# Editing a minibinder against FabZ

The target was bacterial 3-hydroxyacyl-[acyl-carrier-protein] dehydratase FabZ.

Target sequence: MRFILVDRIVSIEPGKQGSFVKNVSQSEDYFTDHFPQSPIMPGVLILESFDQAAQFFVARSHDFACYPELKQILRASFRHYVVPGDQLNIALQFMREDERGTVIKAHAQVDGRTMAEATLLFSLVQDNRDPESKAHCQRLGELYDLLSSDTVGRAWESLAHRF

Starting binder: GLRTYPYTKNGVPRTVVVDDSGHVRKGLLVVDALNPDPENTEVAMDIEPVRVRVRTDDGLEEVPGRRVTARVTTPDGTYDATIDVP

Backbone model:
């Protein structure tokens, strides 16, 4: 993961819901290119933050025996700009899982105002499919320990500085 | 680095230059390039595996990639965009 768009895992209720935080900072690289005189978090990066949160939510819900791979964005709505200084409160809800895949509903709020929402469809990749899938599940477990409220605070700070 | 990707907008061939250094999954770059101001925007997207032809030192190769097809609705109208990314 080249950059992290989830700063904290606030809570995960396996198979039900998850809550996450992303602090939007002016120093983040994407504001240099989008847009120098009007810094707005790109909508695509809001969707990437939903996908990264879903990595932890889905993997934790399956005890890290699999990870989600995005197949479709069934719908995404962007209602308001996200700017430097905003704190995104990201909520994921499990909707259903069937032969088509796993459906997660996501929304991001700043101060109680919904900025964006999406319904995402994932396929699940089992950790035993190949060595790379196994390593990915292991890496998600390590990041989960660092980003969750159960992780010692200095490990959190160390991770945040590695981008 | 900057990379150039061909795409179509409403069936018309176009080219976009984007930074693919890891800011976004390559399949999502189409939405960002076509809708840099996302307010009041709705998106639907299909991401499917495809083989992409790329030029290498050994000639043309087919490599794994993704086909992203997006339908974007803004206050100004609706458009479709399709891009293949390696």
């Amino acid at each position: 993961m080249r950059f992290i768009l989830v700063d904290r895992i606030v809570s995960i209720e396996p198979g039900k819901q998850g809550s996450f935080v992303k602090n939007v900072s002016q120093s983040e690289d994407y504001f240099t290119d989008h847009f120098p005189q009007s810094p707005i978090m790109p909508g695509v990066l809001i969707l990437e933050s939903f996908d990264q949160a879903a990595q932890f939510f889905v993997a934790r819900s399956h005890d890290f025996a699999c990870y989600p791979e995005l197949k479709q964005i069934l719908r995404a709505s962007f209602r308001h700009y996200v700017v430097p200084g905003d704190q995104l409160n990201i909520a994921l809800q499990f909707m259903r899982e069937d032969e088509r895949g796993t459906v997660i509903k996501a929304h991001a709020q700043v101060d109680g105002r919904t900025m964006a929402e999406a319904t995402l469809l994932f396929s699940l990749v089992q950790d035993n499919r190949d060595p790379e899938s196994k390593a990915h599940c292991q890496r998600l477990g390590e990041l989960y320990d660092l980003l969750s409220s159960d992780t010692v605070g200095r490990a959190w700070e160390s991770l945040a500085h590695r981008f | 680095g900057l990379r150039t990707y061909p795409y179509t907008k409403n069936g018309v061939p176009r080219t976009v230059v984007v930074d693919d250094s890891g800011h976004v999954r390559k399949g999502l770059l189409v939405v960002d390039a076509l809708n840099p101001d996302p307010e009041n925007t709705e998106v639907a997207m299909d991401i499917e595996p495809v083989r992409v032809r790329v030029r290498t030192d050994d000639g043309l190769e087919e490599v794994p990639g993704r086909r992203v097809t997006a339908r974007v609705t803004t206050p100004d109208g609706t458009y479709d965009a399709t891009i293949d990314v390696p």

All structures and binding outcomes here were computed, not measured.

## E to L at position 39

Binder loop residue E39 lay against target H80 and Y81. The mutant carrying leucine there was predicted to outperform the starting design and became the template for further edits. L39 kept both contacts and added target R79, suggesting that this loop suited a nonpolar partner.

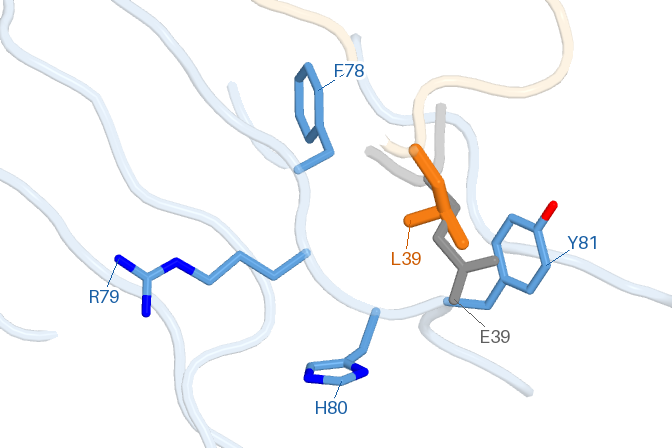
E to L at position 39 beside target F78, R79, H80 and Y81, with the old side chain gray, the new one orange and target residues blue. The close-ups each come from a single predicted structure, whose polar contacts are dashed; a bond that most other predictions lack is treated as absent in the text.

## H to G at position 23, D to R at position 32

Binder H23, in a loop, grazed target Y30 and L45, while helical D32 rested on target V44. With both edits, predicted affinity was gained, and this mutant became the template. R32 formed a salt bridge with target D33 and added packing on H34 and P42. G23 only brushed target R2, but binder V24 now reached target F3. Either edit could have helped.

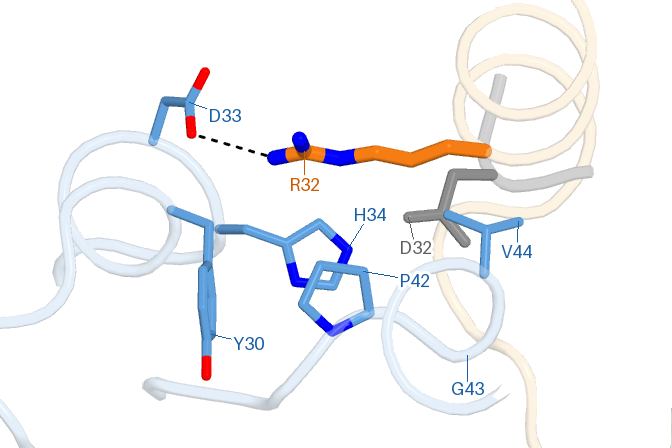
D to R at position 32, with target Y30, D33, H34, P42, G43 and V44.

## L to A at position 28

L28, on the binder's helix, packed against target V44. The predicted effect of alanine was detrimental, so the template stayed. A28 still touched V44, but binder R32 no longer did, and a backbone hydrogen bond and a salt bridge vanished elsewhere. The smaller side chain probably supported the helix less well against the target.

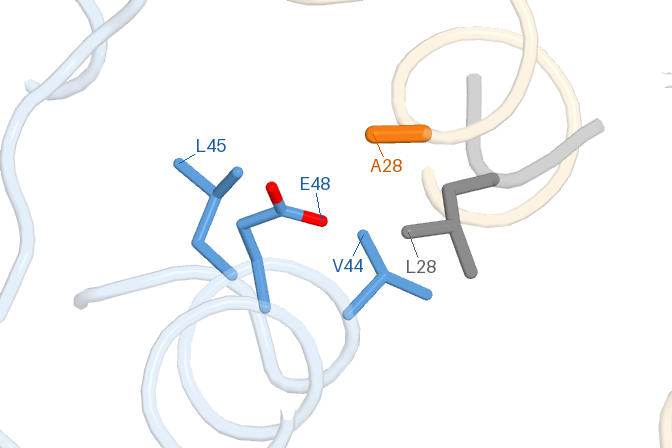
L to A at position 28, with target V44, L45 and E48.

## G to W at position 23, V to W at position 43

Binder G23 skimmed target R2, and strand residue V43 made a backbone hydrogen bond to target A76. Incorporating both tryptophans reduced predicted affinity, and they were dropped. W23 reached target F3, Y30 and L45, while W43 added target G43, V44, L47 and F78. However, binder V24 lost F3 and R32 lost its salt bridge, so one or both rings may have crowded out existing contacts.

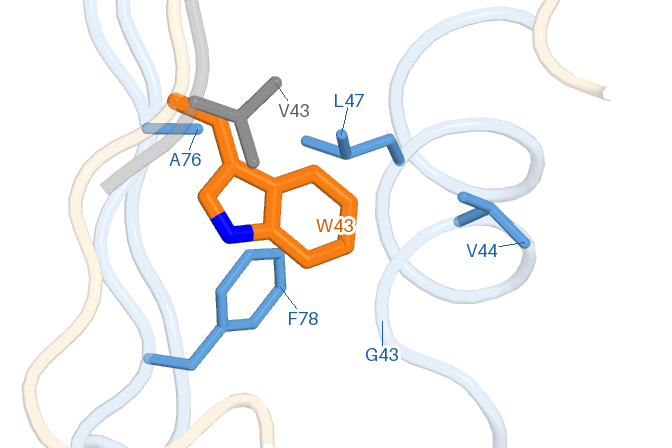
V to W at position 43, with target G43, V44, L47, A76 and F78.

## G to A at position 23, R to E at position 25

In the same binder loop as the lightly engaged G23, R25 formed salt bridges with target E48 and D51. This mutant was predicted to underperform the template by a wide margin and was discarded. A23 made no lasting contact, and E25 put a negative charge beside E48. Trading attraction for repulsion was the likely problem, though the edits were not separated.

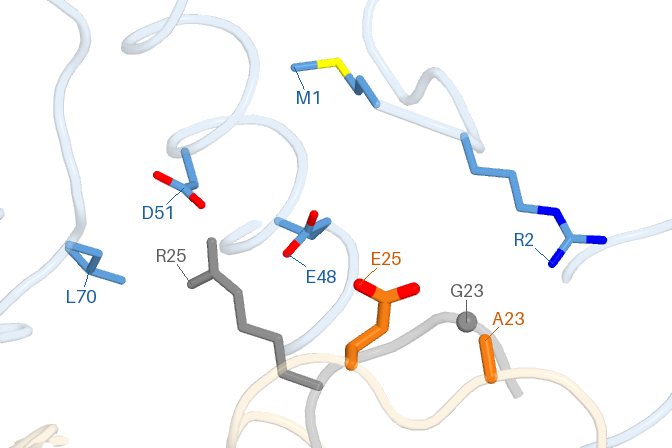
R to E at position 25 and G to A at position 23, with target M1, R2, E48, D51 and L70.

## G to Y at position 23, L to M at position 28

Binder G23 had only its glancing contact with target R2, and L28 sat on target V44. Predicted affinity was essentially neither gained nor lost, leaving the template unchanged. M28 kept the V44 contact, as a similarly sized hydrophobic residue might. Y23 packed on target F3 and L45 while binder V24 lost F3, perhaps an even trade.

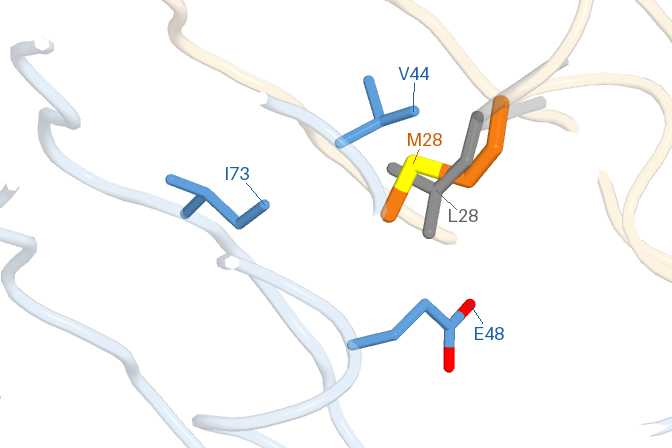
L to M at position 28, with target V44, E48 and I73.

## R to Y at position 25

This edit alone replaced the binder arginine that bridged target E48 and D51. Its computed effect on affinity was detrimental, and R25 was retained. Y25 hardly reached E48, and binder N40 lost its backbone bond to target F78. A neutral ring apparently could not replace a positive charge facing two carboxylates.

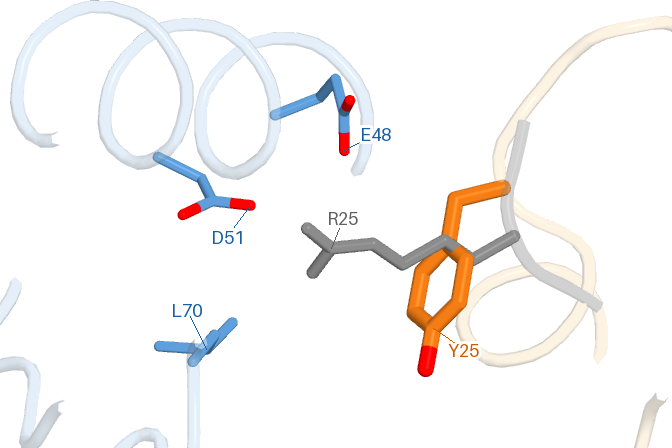
R to Y at position 25, with target E48, D51 and L70.

## I to V at position 47

Binder strand residue I47 packed on target L70 and bonded through its backbone to K71. Valine sharply reduced predicted affinity and was not kept. V47 held the backbone bond but packed on K71 instead of L70, suggesting that isoleucine's extra carbon provided important hydrophobic reach.

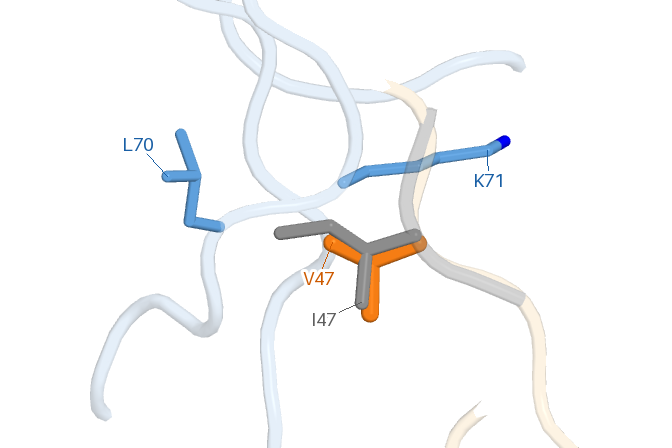
I to V at position 47, with target L70 and K71.

## R to L at position 32, D to E at position 46, I to F at position 47

Binder R32 engaged target D33, H34, P42 and V44, D46 hydrogen-bonded to target Q72, and I47 contacted target L70 and K71. The triple mutant underperformed the template in predicted binding and was set aside. E46 kept Q72 and F47 spread across target L70 through I73, but L32 only grazed V44. The binder also shifted, losing hydrogen bonds to target H34 and Y81. Either losing the arginine or accommodating the ring could have been responsible.

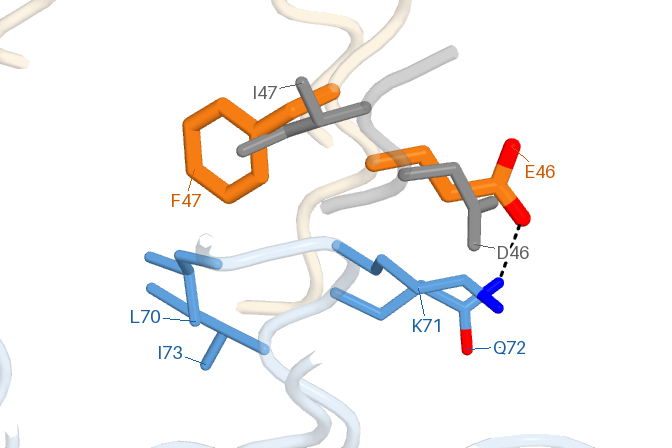
I to F at position 47 and D to E at position 46, with target L70, K71, Q72 and I73.

## L to F at position 28, V to I at position 43

Binder L28 touched target V44, while V43 held target A76 through its backbone. Together the edits brought a predicted gain in affinity and gave a new template. Both new side chains reached target L47, and I43 also packed on F78, with the earlier contacts preserved. Modest enlargement from helix and strand probably filled this hydrophobic patch better.

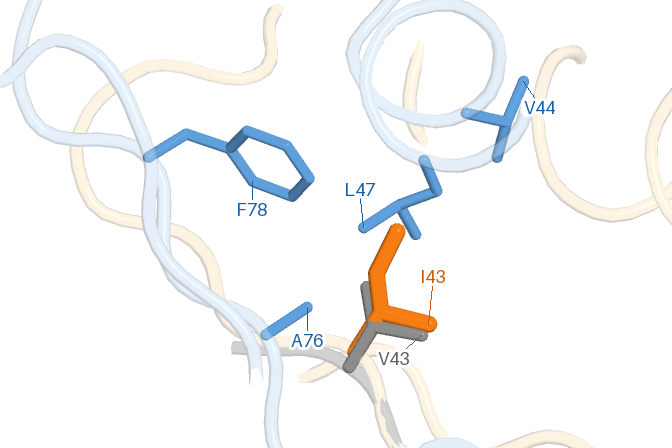
V to I at position 43, with target V44, L47, A76 and F78.

## V to W at position 31, I to Q at position 43

Binder V31, on the helix, touched target V44, and I43 packed on target L47 and F78. The predicted effect was strongly detrimental, so the template stood. Q43 lost L47, while W31 contacted V44 and binder F28 and R32 stopped doing so. A polar amide in a greasy patch and an oversized ring were both plausible causes.

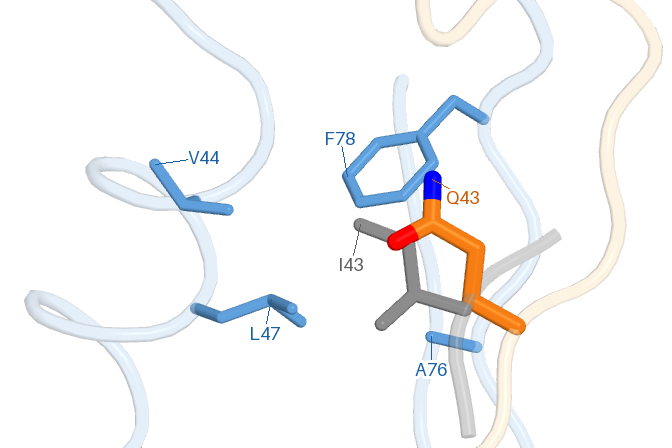
I to Q at position 43, with target V44, L47, A76 and F78.

## F to L at position 28, D to R at position 37

Binder F28 covered target V44 and L47, and loop residue D37 hydrogen-bonded to target Y81. Incorporating these edits greatly reduced predicted affinity, and neither was kept. Both L28 and binder I43 lost L47. R37 packed on target F35 and Y81 without the hydrogen bond. Damage at both sites may have added up.

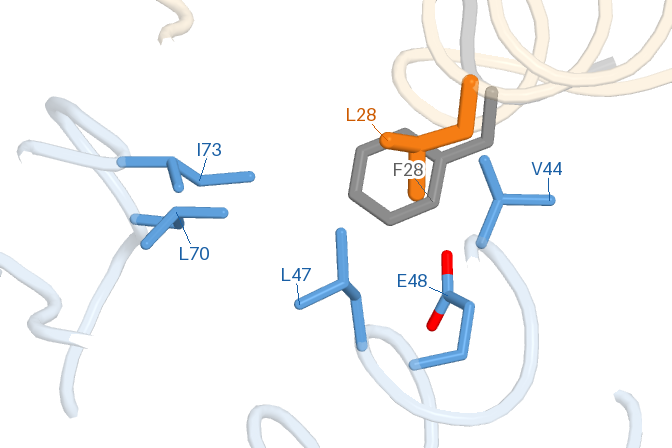
F to L at position 28, with target V44, L47, E48, L70 and I73.

## V to L at position 24, G to A at position 27, L to S at position 29

Binder loop residue V24 packed on target F3 and L45, while helical G27 and L29 had no stable target contacts. This mutant was predicted to outperform the template and replaced it. L24 additionally reached target E48, and binder R32 gained a hydrogen bond to the backbone of target Y30. A27 and S29 remained out of contact. Leucine's reach may have helped, as may alanine's preference for helices.

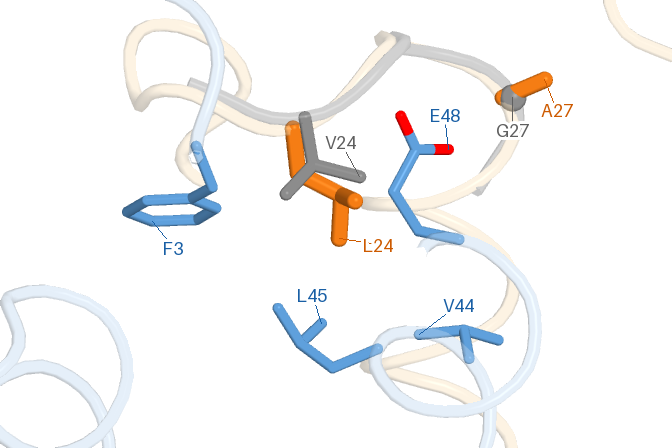
V to L at position 24 and G to A at position 27, with target F3, V44, L45 and E48.

## D to E at position 20, P to S at position 86

Neither binder loop residue consistently touched the target. With these edits, predicted affinity declined, and the template was kept. The replacements made no contacts either, yet binder G23 lost a backbone bond to target F3, and L24 lost F3 and L45. The contacts did not reveal why.

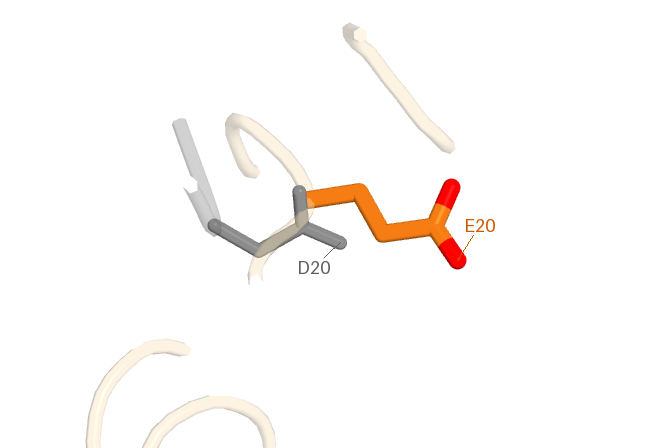
D to E at position 20, with no target residue close enough to draw.

## V to I at position 31, P to S at position 86

Binder V31 rested on target V44, while terminal P86 had no regular partner. The expected effect on affinity was detrimental, and both edits were dropped. I31 still touched V44, but the same G23 and L24 contacts disappeared. The serine shared with the previous mutant was a suspect, though never tested alone.

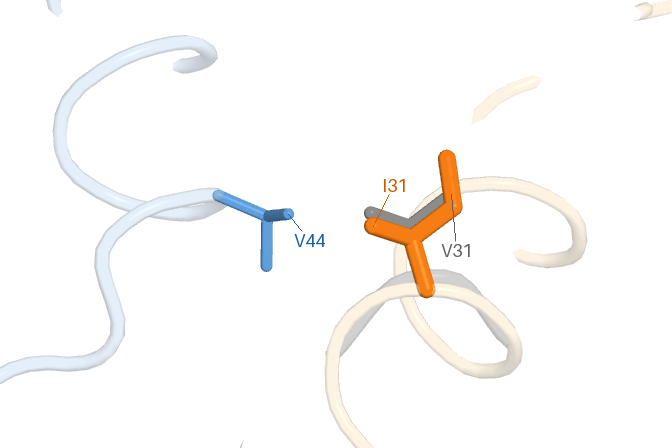
V to I at position 31, with target V44.

## D to E at position 20, E to I at position 62

Binder D20 and strand residue E62 both lacked persistent target contacts. Incorporating the pair cut predicted affinity substantially, so the template remained. Neither replacement engaged the target, and G23 and L24 again lost their hold, this time with P86 intact. Indirect effects on the binder's shape were possible but unproven.

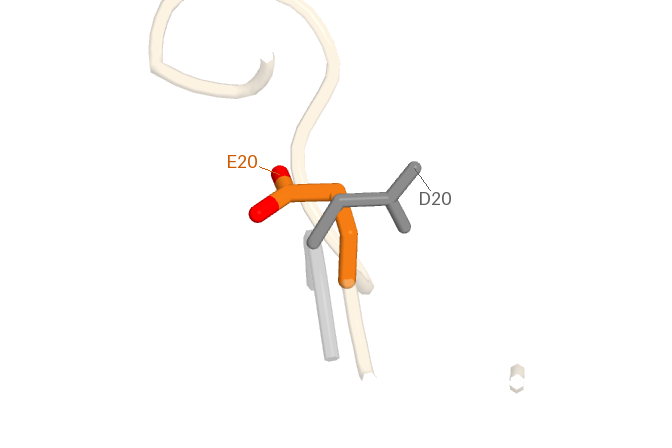
D to E at position 20, too far from the target for any of its residues to appear.

## The best design and what FabZ favored

The best design was the mutant that introduced L24, A27 and S29, which also carried G23, F28, R32, L39 and I43. It had a confidently modelled interface and was predicted to bind far better than the start.

Final binder: GLRTYPYTKNGVPRTVVVDDSGGLRKAFSVVRALNPDPLNTEIAMDIEPVRVRVRTDDGLEEVPGRRVTARVTTPDGTYDATIDVP

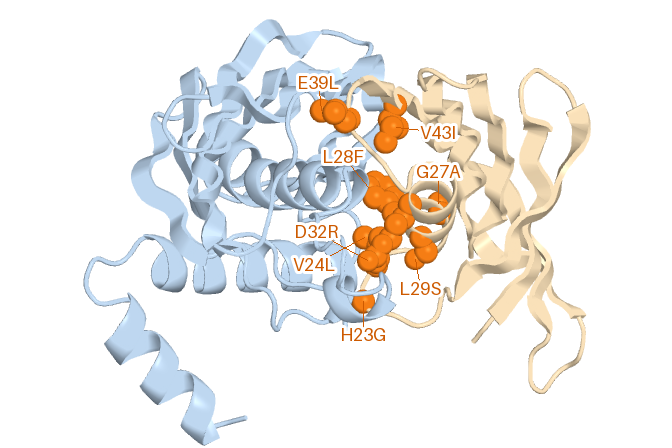
The final complex, with the target pale blue, the binder pale orange and side chains differing from the start as orange spheres.

The predictions favored a binder strand whose positions 40, 41, 43, 45 and 47 made backbone bonds to target F78, A76, I73 and K71. Along it, E42 paired with target R75 and D46 with Q72. Well-fitted hydrophobic side chains were preferred: binder I47 on target L70, F28 and I43 around target L47, V31 on target V44, L24 on target F3 and L45, and L39 against target R79 through Y81.

They also favored a positive charge at binder position 25, facing target E48 and D51. The best design kept R32 hydrogen-bonded to the target Y30 backbone and D37 to target Y81.

The predictions argued against removing the charge at 25 or shrinking 28 or 47. Less certainly, since these came in combinations, they disfavored tryptophan at 23, 31 or 43, glutamine at 43, and edits at 20, 62 or 86, which accompanied a loss of grip on target F3 from a distance.